The target was a YbjN domain-containing protein from Exiguobacterium.

Target sequence: MDQDRNSKDTNDNKVTPINQNSQPETNENGVTAVQQQYLEEFQAFLVEKGIPMEARENETHVFFMTQEKTPSGAEPMMMIVFSKTATDVELFARTITHVPDGVEDLPILNAINDFNQEFKYFRVVLDSDRDVTIASTIDLDHGFNPAAIFGHSVMMFQASDEVFAYLTKLYDQVQ

Starting minibinder sequence: MAREYESFAELVEYILERLRELIEERYEEGGDDDDELLDALLDLFDENPAEGFAKFFESLIDADDDDDDIRDIFDELMDDL

Co-folded model of the target and the binder:
């Protein structure tokens, strides 16, 4: 009967075992203390400034969301998404436009590539459903600034308008 | 008092308008020729407010000690919200 014992344990090169349960403690909602503080600060910032975003959550994330029309006619779902445990926030302008099935992919992908050379702080993505989204991720380990996070989302809202305006003109030209 | 905004789009429109005003105020206070960044921002805002905001925010993210006006303008913008 073979034992699955590892002989390294007899000459302990790590006296304290690697604690596989050393993940940060979470509260009743699965949120770490750090992320809970950031969420409370961000929500307080939205209330103080009268910024109209709705909060929702699932098992792993808290979402601040709004959907509004841009001047050129895009209606992105603007999202600011906090992980309950990781120290990051993800920003989205989802579904800026849907690329019609009759439009050839190559001109659209070339335009998206051009946008990604222009945009320094976020990226444009064509997903498998032919929806165009702008996305960014901010690492919170180096500082938490609600106003800067909000300003980042404003940039993405403005970029959504630019992307929509260009792509919709392109739809007509390549048909 | 803080403004009440019916929509995110209304808020962004106010931000763009107010930010341009704040940049102009700082440019005029600093004298004519000493702030190339503020002058360039005003030109961008007049051409395309979205580009003006993007350049302003890029300057805020990349700020060093020489960009105290940018931080002050952003702080004042946030206070006006």
């Amino acid at each position: 009967m073979d034992q699955d014992r590892n002989s390294k344990d007899t000459n302990d090169n790590k006296v304290t075992p690697i604690n596989q349960n050393s993940q940060p403690e979470t509260n009743e909602n699965g949120v770490t203390a750090v992320q809970q503080q950031y969420l409370e600060e961000f929500q307080a910032f939205l209330v103080e400034k009268g910024i109209p975003m709705e909060a929702r959550e699932n098992e792993t994330h808290v979402f601040f969301m709004t959907q509004e029309k841009t001047p050129s006619g895009a209606e992105p779902m603007m999202m600011i998404v906090f992980s309950k445990t990781a120290t990051d926030v993800e920003l989205f302008a989802r579904t800026i436009t849907h690329v019609p099935d009759g439009v050839e992919d190559l001109p659209i992908l070339n335009a998206i590539n051009d946008f990604n050379q222009e945009f320094k702080y976020f990226r444009v993505v064509l997903d498998s459903d032919r929806d165009v989204t702008i996305a960014s991720t901010i690492d919170l380990d180096h500082g938490f600034n609600p106003a800067a996070i909000f300003g980042h989302s404003v940039m993405m809202f403005q970029a959504s308008d630019e992307v929509f305006a260009y792509l919709t003109k392109l739809y007509d030209q390549v048909q | 008092m803080a403004r009440e905004y019916e929509s995110f789009a209304e808020l962004v429109e106010y931000i763009l308008e107010r930010l341009r005003e704040l940049i102009e105020e700082r440019y005029e206070e600093g004298g004519d020729d000493d702030d190339e960044l503020l002058d360039a921002l005003l030109d961008l805002f007049d051409e395309n407010p979205a580009e003006g905001f993007a350049k302003f925010f890029e300057s805020l993210i990349d700020a060093d000690d020489d960009d105290d006006d940018i931080r002050d303008i952003f702080d004042e913008l946030m206070d006006d919200l």

All structures and outcomes here came from computed predictions of the interface, and no affinity was measured.

## Mutant 1: F8V and L81W

In the starting design, the initial template, binder Phe8 lay against target Met53, Thr66, Phe150 and Phe157, and Leu81 rested on target Lys49. With F8V and L81W applied, predicted binding was greatly reduced. The binder could no longer be placed reliably. Valine probably underfilled the ring's hydrophobic site, although the bulky tryptophan may also have interfered. Both changes were dropped.

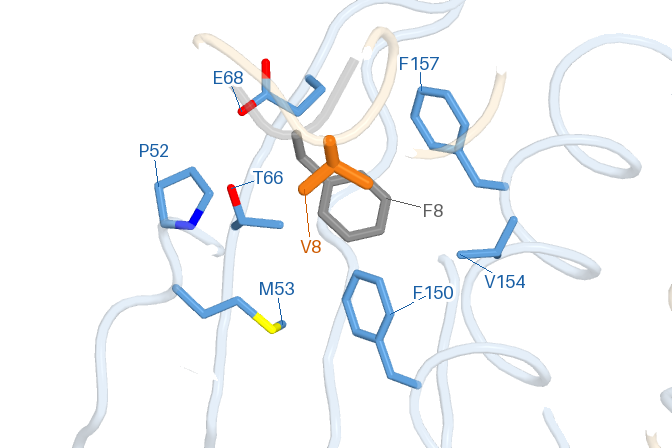
F8V, with the old side chain gray, the new one orange and target residues, including Met53, Thr66, Phe150 and Phe157, blue. Each close-up shows one of several predicted models, with close polar atoms joined by dashes; only those that persist from model to model count as bonds in the text.

## Mutant 2: S7I and F57L

Binder Ser7 touched target Glu68, while Phe57 spanned target Ala148, Gly151, His152 and Met155. In the model, S7I and F57L rendered the binder far less sticky. Ile7 still met Glu68, but Leu57 reached only Met155. A broad ring likely covered the helix surface around target Gly151 better, though the changes were not separated. The template stood.

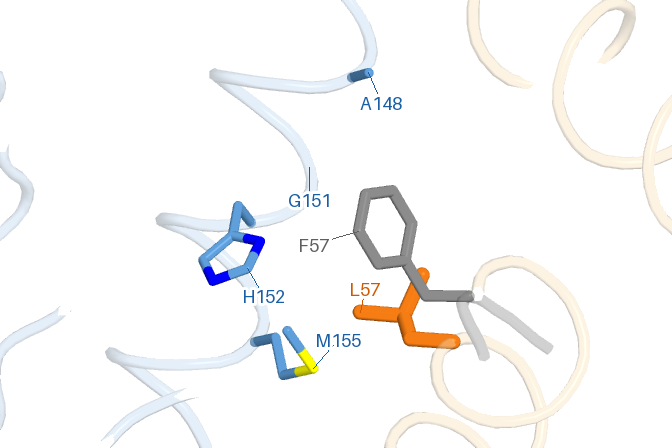
F57L beside target Ala148, Gly151, His152 and Met155.

## Mutant 3: E6M

Binder Glu6, in the N-terminal loop, had no lasting target contact. Following E6M, predicted binding was enhanced. Met6 only grazed target Gly50 and Pro52, but binder Arg3 gained a hydrogen bond to the backbone of target Lys49. Binder Ser7 left target Glu68, and Phe8 left target Met53. The loop may have settled more favorably without the charge. This mutant became the template.

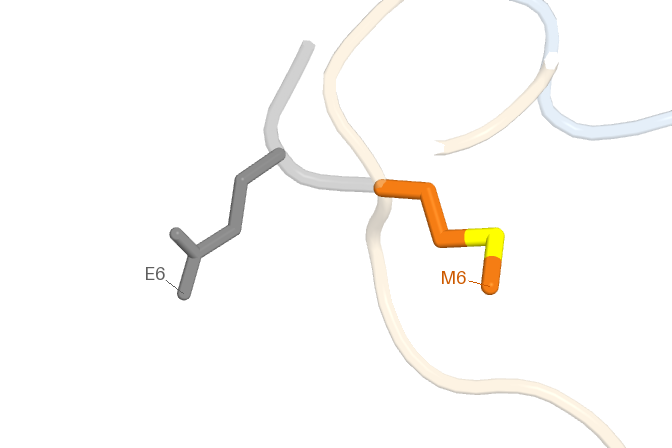
E6M, with no target residue near enough to be drawn.

## Mutant 4: L16M and E51K

Binder Leu16 brushed target Gln158, and Glu51 made no persistent contact. With L16M and E51K applied, binding was predicted to improve. Met16 settled against Gln158 and Lys51 came just within reach of target Glu162, while binder Met78 lost target Phe45. Closer packing or a positive charge near the glutamate could have helped. Both changes entered the template.

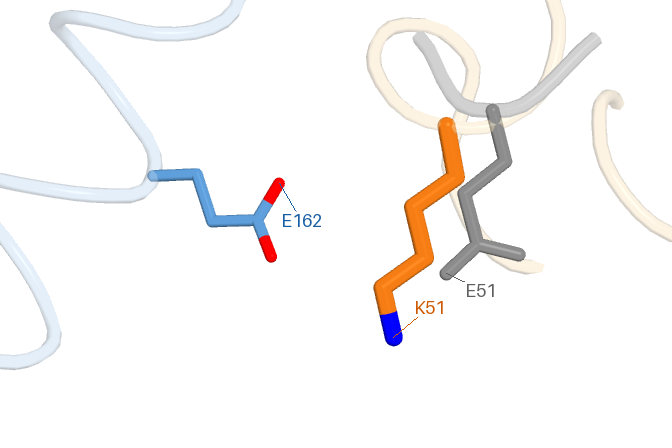
E51K near target Glu162.

## Mutant 5: V12T and F53M

Binder Val12 sat against target Val154, Phe157 and Gln158, and Phe53 against target Val154 and Met155. V12T and F53M rendered the modelled binder far less sticky. Thr12 lost Gln158, and Met53 only skimmed the ring's former partners. Binder Met16 and Phe57 also shed contacts. A hydroxyl in a greasy site, the missing ring, or both probably unsettled the packing. Neither change was kept.

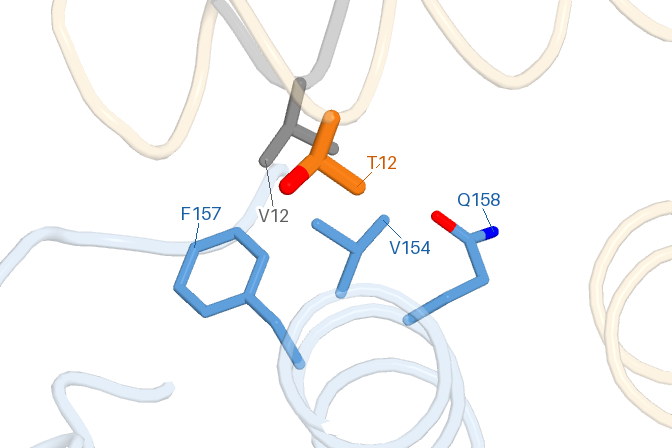
V12T beside target Val154, Phe157 and Gln158.

## Mutant 6: M16N and L60Y

Binder Met16 leaned on target Gln158, while Leu60 had no regular partner on the target. Following M16N and L60Y, computed binding was enhanced. Asn16 formed a hydrogen bond with Gln158, and Tyr60 formed another with target Asn145. Both target amides presumably suited polar partners, though the gain could not be assigned to either change alone. The pair joined the template.

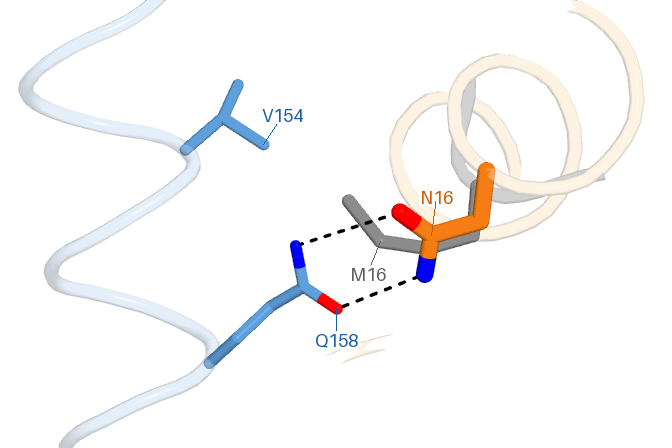
M16N beside target Val154 and Gln158.

## Mutant 7: D79N

Binder Asp79, in helix 4, made only glancing contact with target Lys49. With D79N applied, predicted binding was essentially maintained. Asn79 was just as peripheral, suggesting that the negative charge had contributed little despite the nearby lysine. The template was retained.

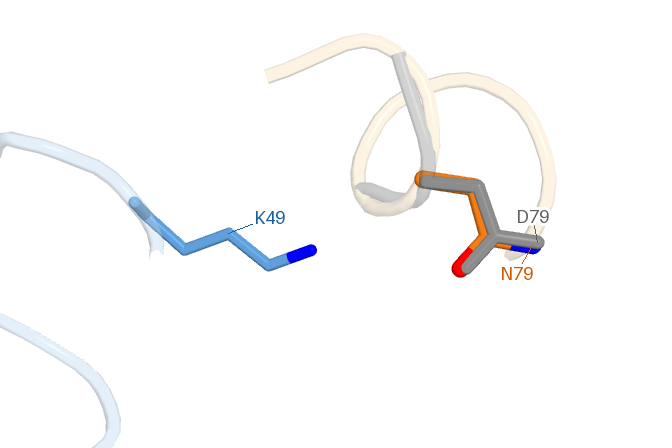
D79N near target Lys49.

## Mutant 8: E58V

Binder Glu58 rested on target Tyr121, and its salt bridge to target Lys120 in the starting design was no longer evident. In the model, E58V rendered the binder no more or less sticky. Val58 still met Tyr121, so this contact apparently needed no carboxylate. The change was not adopted.

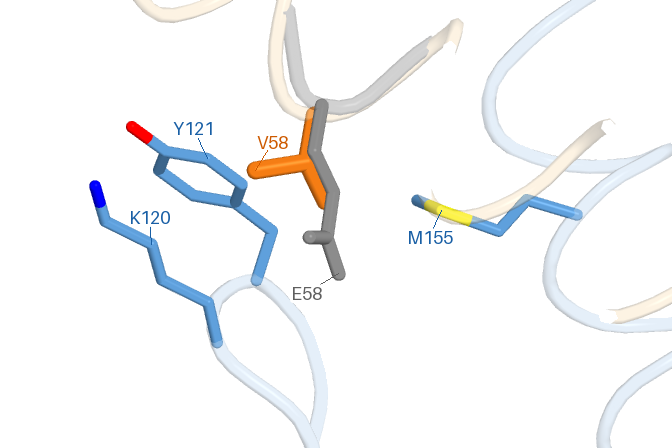
E58V beside target Lys120, Tyr121 and Met155.

## Mutant 9: F8Y and A50F

Binder Phe8 now contacted target Thr66, Glu68, Phe150 and Phe157, and Ala50 touched target Gln158. Following F8Y and A50F, predicted binding was about the same. Tyr8 lost Phe150 but reached target Met53 and made hydrogen bonds to target Glu68, Ser153 and Val154. Phe50 added target Phe119, Ala159 and Glu162. The cost of burying a hydroxyl may have offset the gains, but the contacts alone did not explain the tie. The template stood.

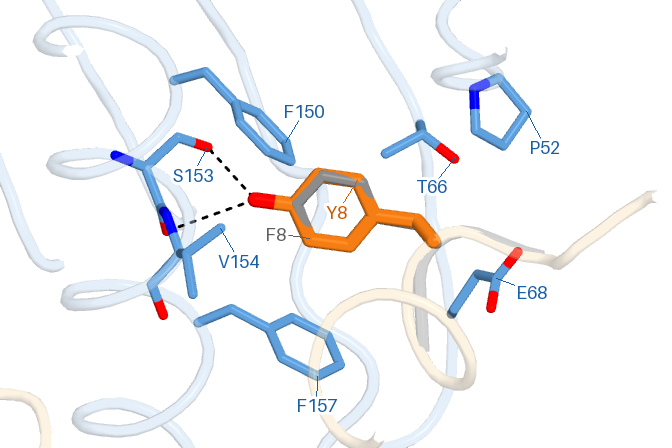
F8Y among target residues including Thr66, Glu68, Phe150, Ser153, Val154 and Phe157.

## Mutant 10: F8R and F53A

Binder Phe8 occupied its site by target Phe150 and Phe157, while Phe53 covered target Gly151, Val154 and Met155. With F8R and F53A applied, predicted binding fell sharply. No dependable binding arrangement emerged. Arginine brought charge into a largely hydrophobic site and alanine removed a broad packing surface, either of which could have been responsible. Both were discarded.

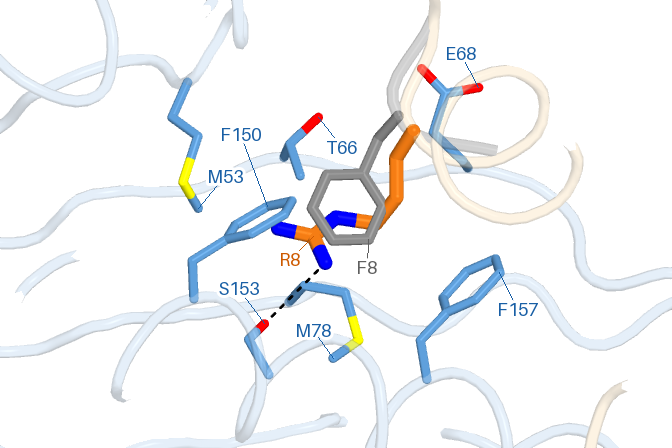
F8R among target residues including Met53, Thr66, Phe150 and Phe157.

## Mutant 11: L11M and V12L

Binder Leu11 lay against target Ile51 and Phe150, and Val12 against target Val154, Phe157 and Gln158. L11M and V12L rendered the modelled binder less sticky. Met11 lost Phe150, Leu12 lost Gln158, and binder Ala9 parted from target Glu68. Both replacements were hydrophobic, so shape was the likelier problem, perhaps with the larger leucine displacing helix 1. The template was unchanged.

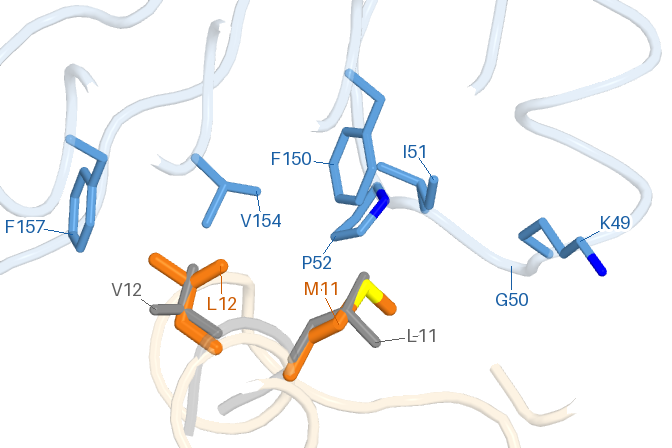
L11M and V12L beside target residues including Ile51, Phe150, Val154 and Phe157.

## Mutant 12: E58L

The template's Glu58 lay against target Tyr121. Following E58L, computed binding was essentially unaltered. Leu58 kept that contact and added target Met155, while binder Phe74 lost target Ala148. As with valine, a hydrophobic side chain seemed to offer no net benefit here. Glu58 stayed.

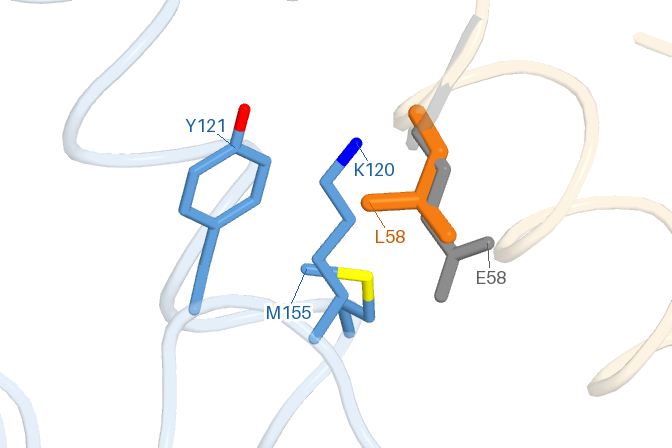
E58L beside target Lys120, Tyr121 and Met155.

## Mutant 13: D79L

Binder Asp79 lay at the fringe of target Lys49. With D79L applied, binding was predicted to hold about steady. Leu79 also only grazed the lysine, so the position probably sat too far out for its chemistry to matter. The change was set aside.

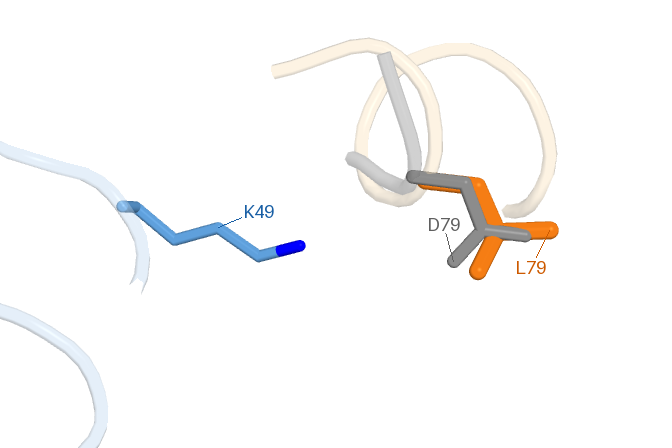
D79L near target Lys49.

## Mutant 14: A9S and E17K

Binder Ala9 touched target Glu68 and Phe157, whereas Glu17 had no sustained target contact. In the model, A9S and E17K left the binder about as sticky as the template. Ser9 kept both contacts and added hydrogen bonds to Glu68, and Lys17 found no partner. The new bonds may simply have replaced bonds to water. Neither change was carried forward.

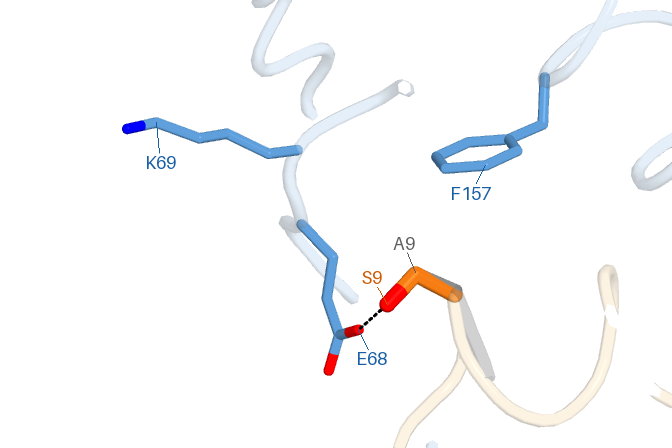
A9S beside target Glu68, Lys69 and Phe157.

## Mutant 15: A50S and E58N

Binder Ala50 met target Gln158, and Glu58 met target Tyr121. Following A50S and E58N, predicted binding was much the same. Ser50 and Asn58 each preserved the original contact, consistent with two permissive positions. The template was retained.

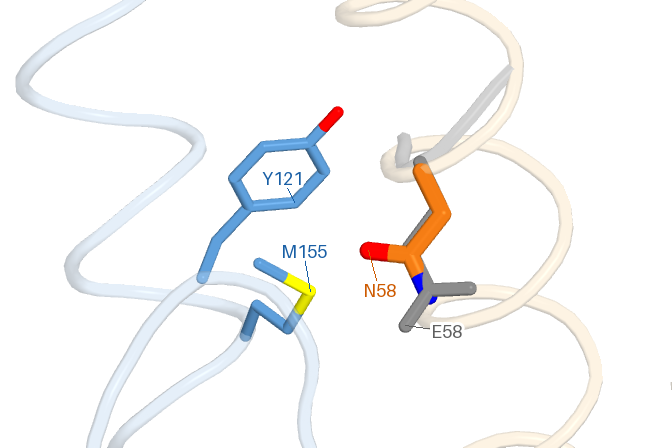
E58N beside target Tyr121 and Met155.

## Mutant 16: L11I and A54G

Binder Leu11 contacted target Ile51 and Phe150, while Ala54 skimmed target Met155. With L11I and A54G applied, predicted binding was roughly maintained. Gly54 remained marginal, Ile11 kept only Ile51, and binder Met78 also lost Phe150. The contact between position 11 and Phe150 thus seemed dispensable, which pointed toward V12L in mutant 11 without proving it responsible. The template stood.

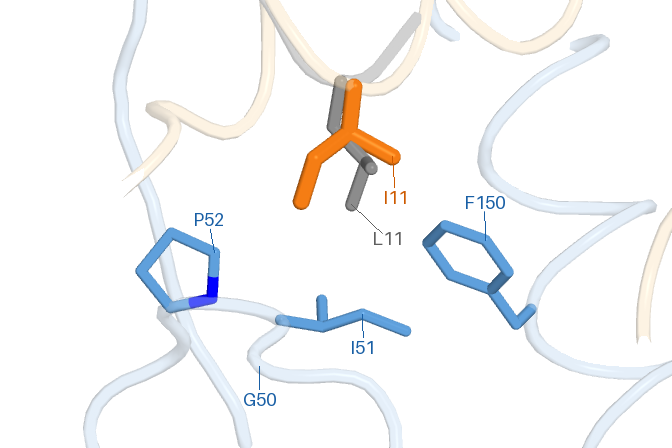
L11I beside target Gly50, Ile51, Pro52 and Phe150.

## The best design

Mutant 6 was the best overall, differing from the start by E6M, L16N, E51K and L60Y. Its interface was modelled with confidence, and its predicted binding was far better than that of the starting design.

Final sequence: MAREYMSFAELVEYINERLRELIEERYEEGGDDDDELLDALLDLFDENPAKGFAKFFESYIDADDDDDDIRDIFDELMDDL

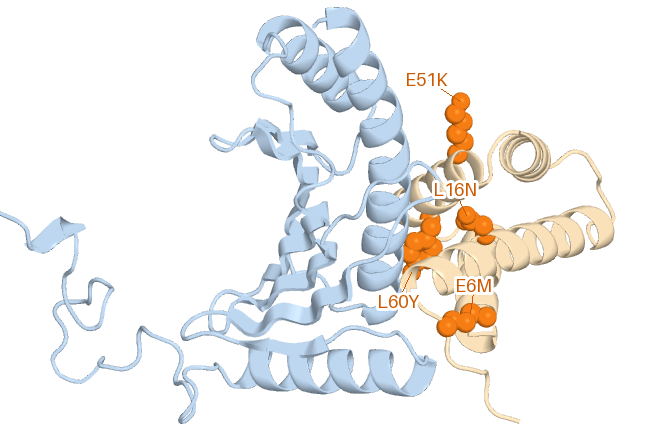
The final complex, with the target pale blue, the binder pale orange and side chains that differ from the start as orange spheres.

## What the predictions favored

The predictions favored hydrophobic coverage of the target helix from Ala147 to Gln158. This came from aromatic rings at binder positions 8, 53 and 57, a compact valine at 12 and a branched aliphatic residue at 11, supported by Ile15, Phe74 and Met78.

Around that core, the favored design paired binder Asn16 with target Gln158, Tyr60 with target Asn145, and Arg3 with the backbone of target Lys49. It also carried Met6, placed Lys51 near target Glu162 and preserved the bonds from binder Asp62, never varied, to target Lys120 and Tyr121. Binder positions 50, 58 and 79 accepted polar and nonpolar residues without clear gain.

The predictions disfavored replacing the three core rings with nonaromatic side chains, or Val12 with threonine or leucine, although each of these changes was tried only alongside another. Extra contacts did not by themselves ensure better predicted binding.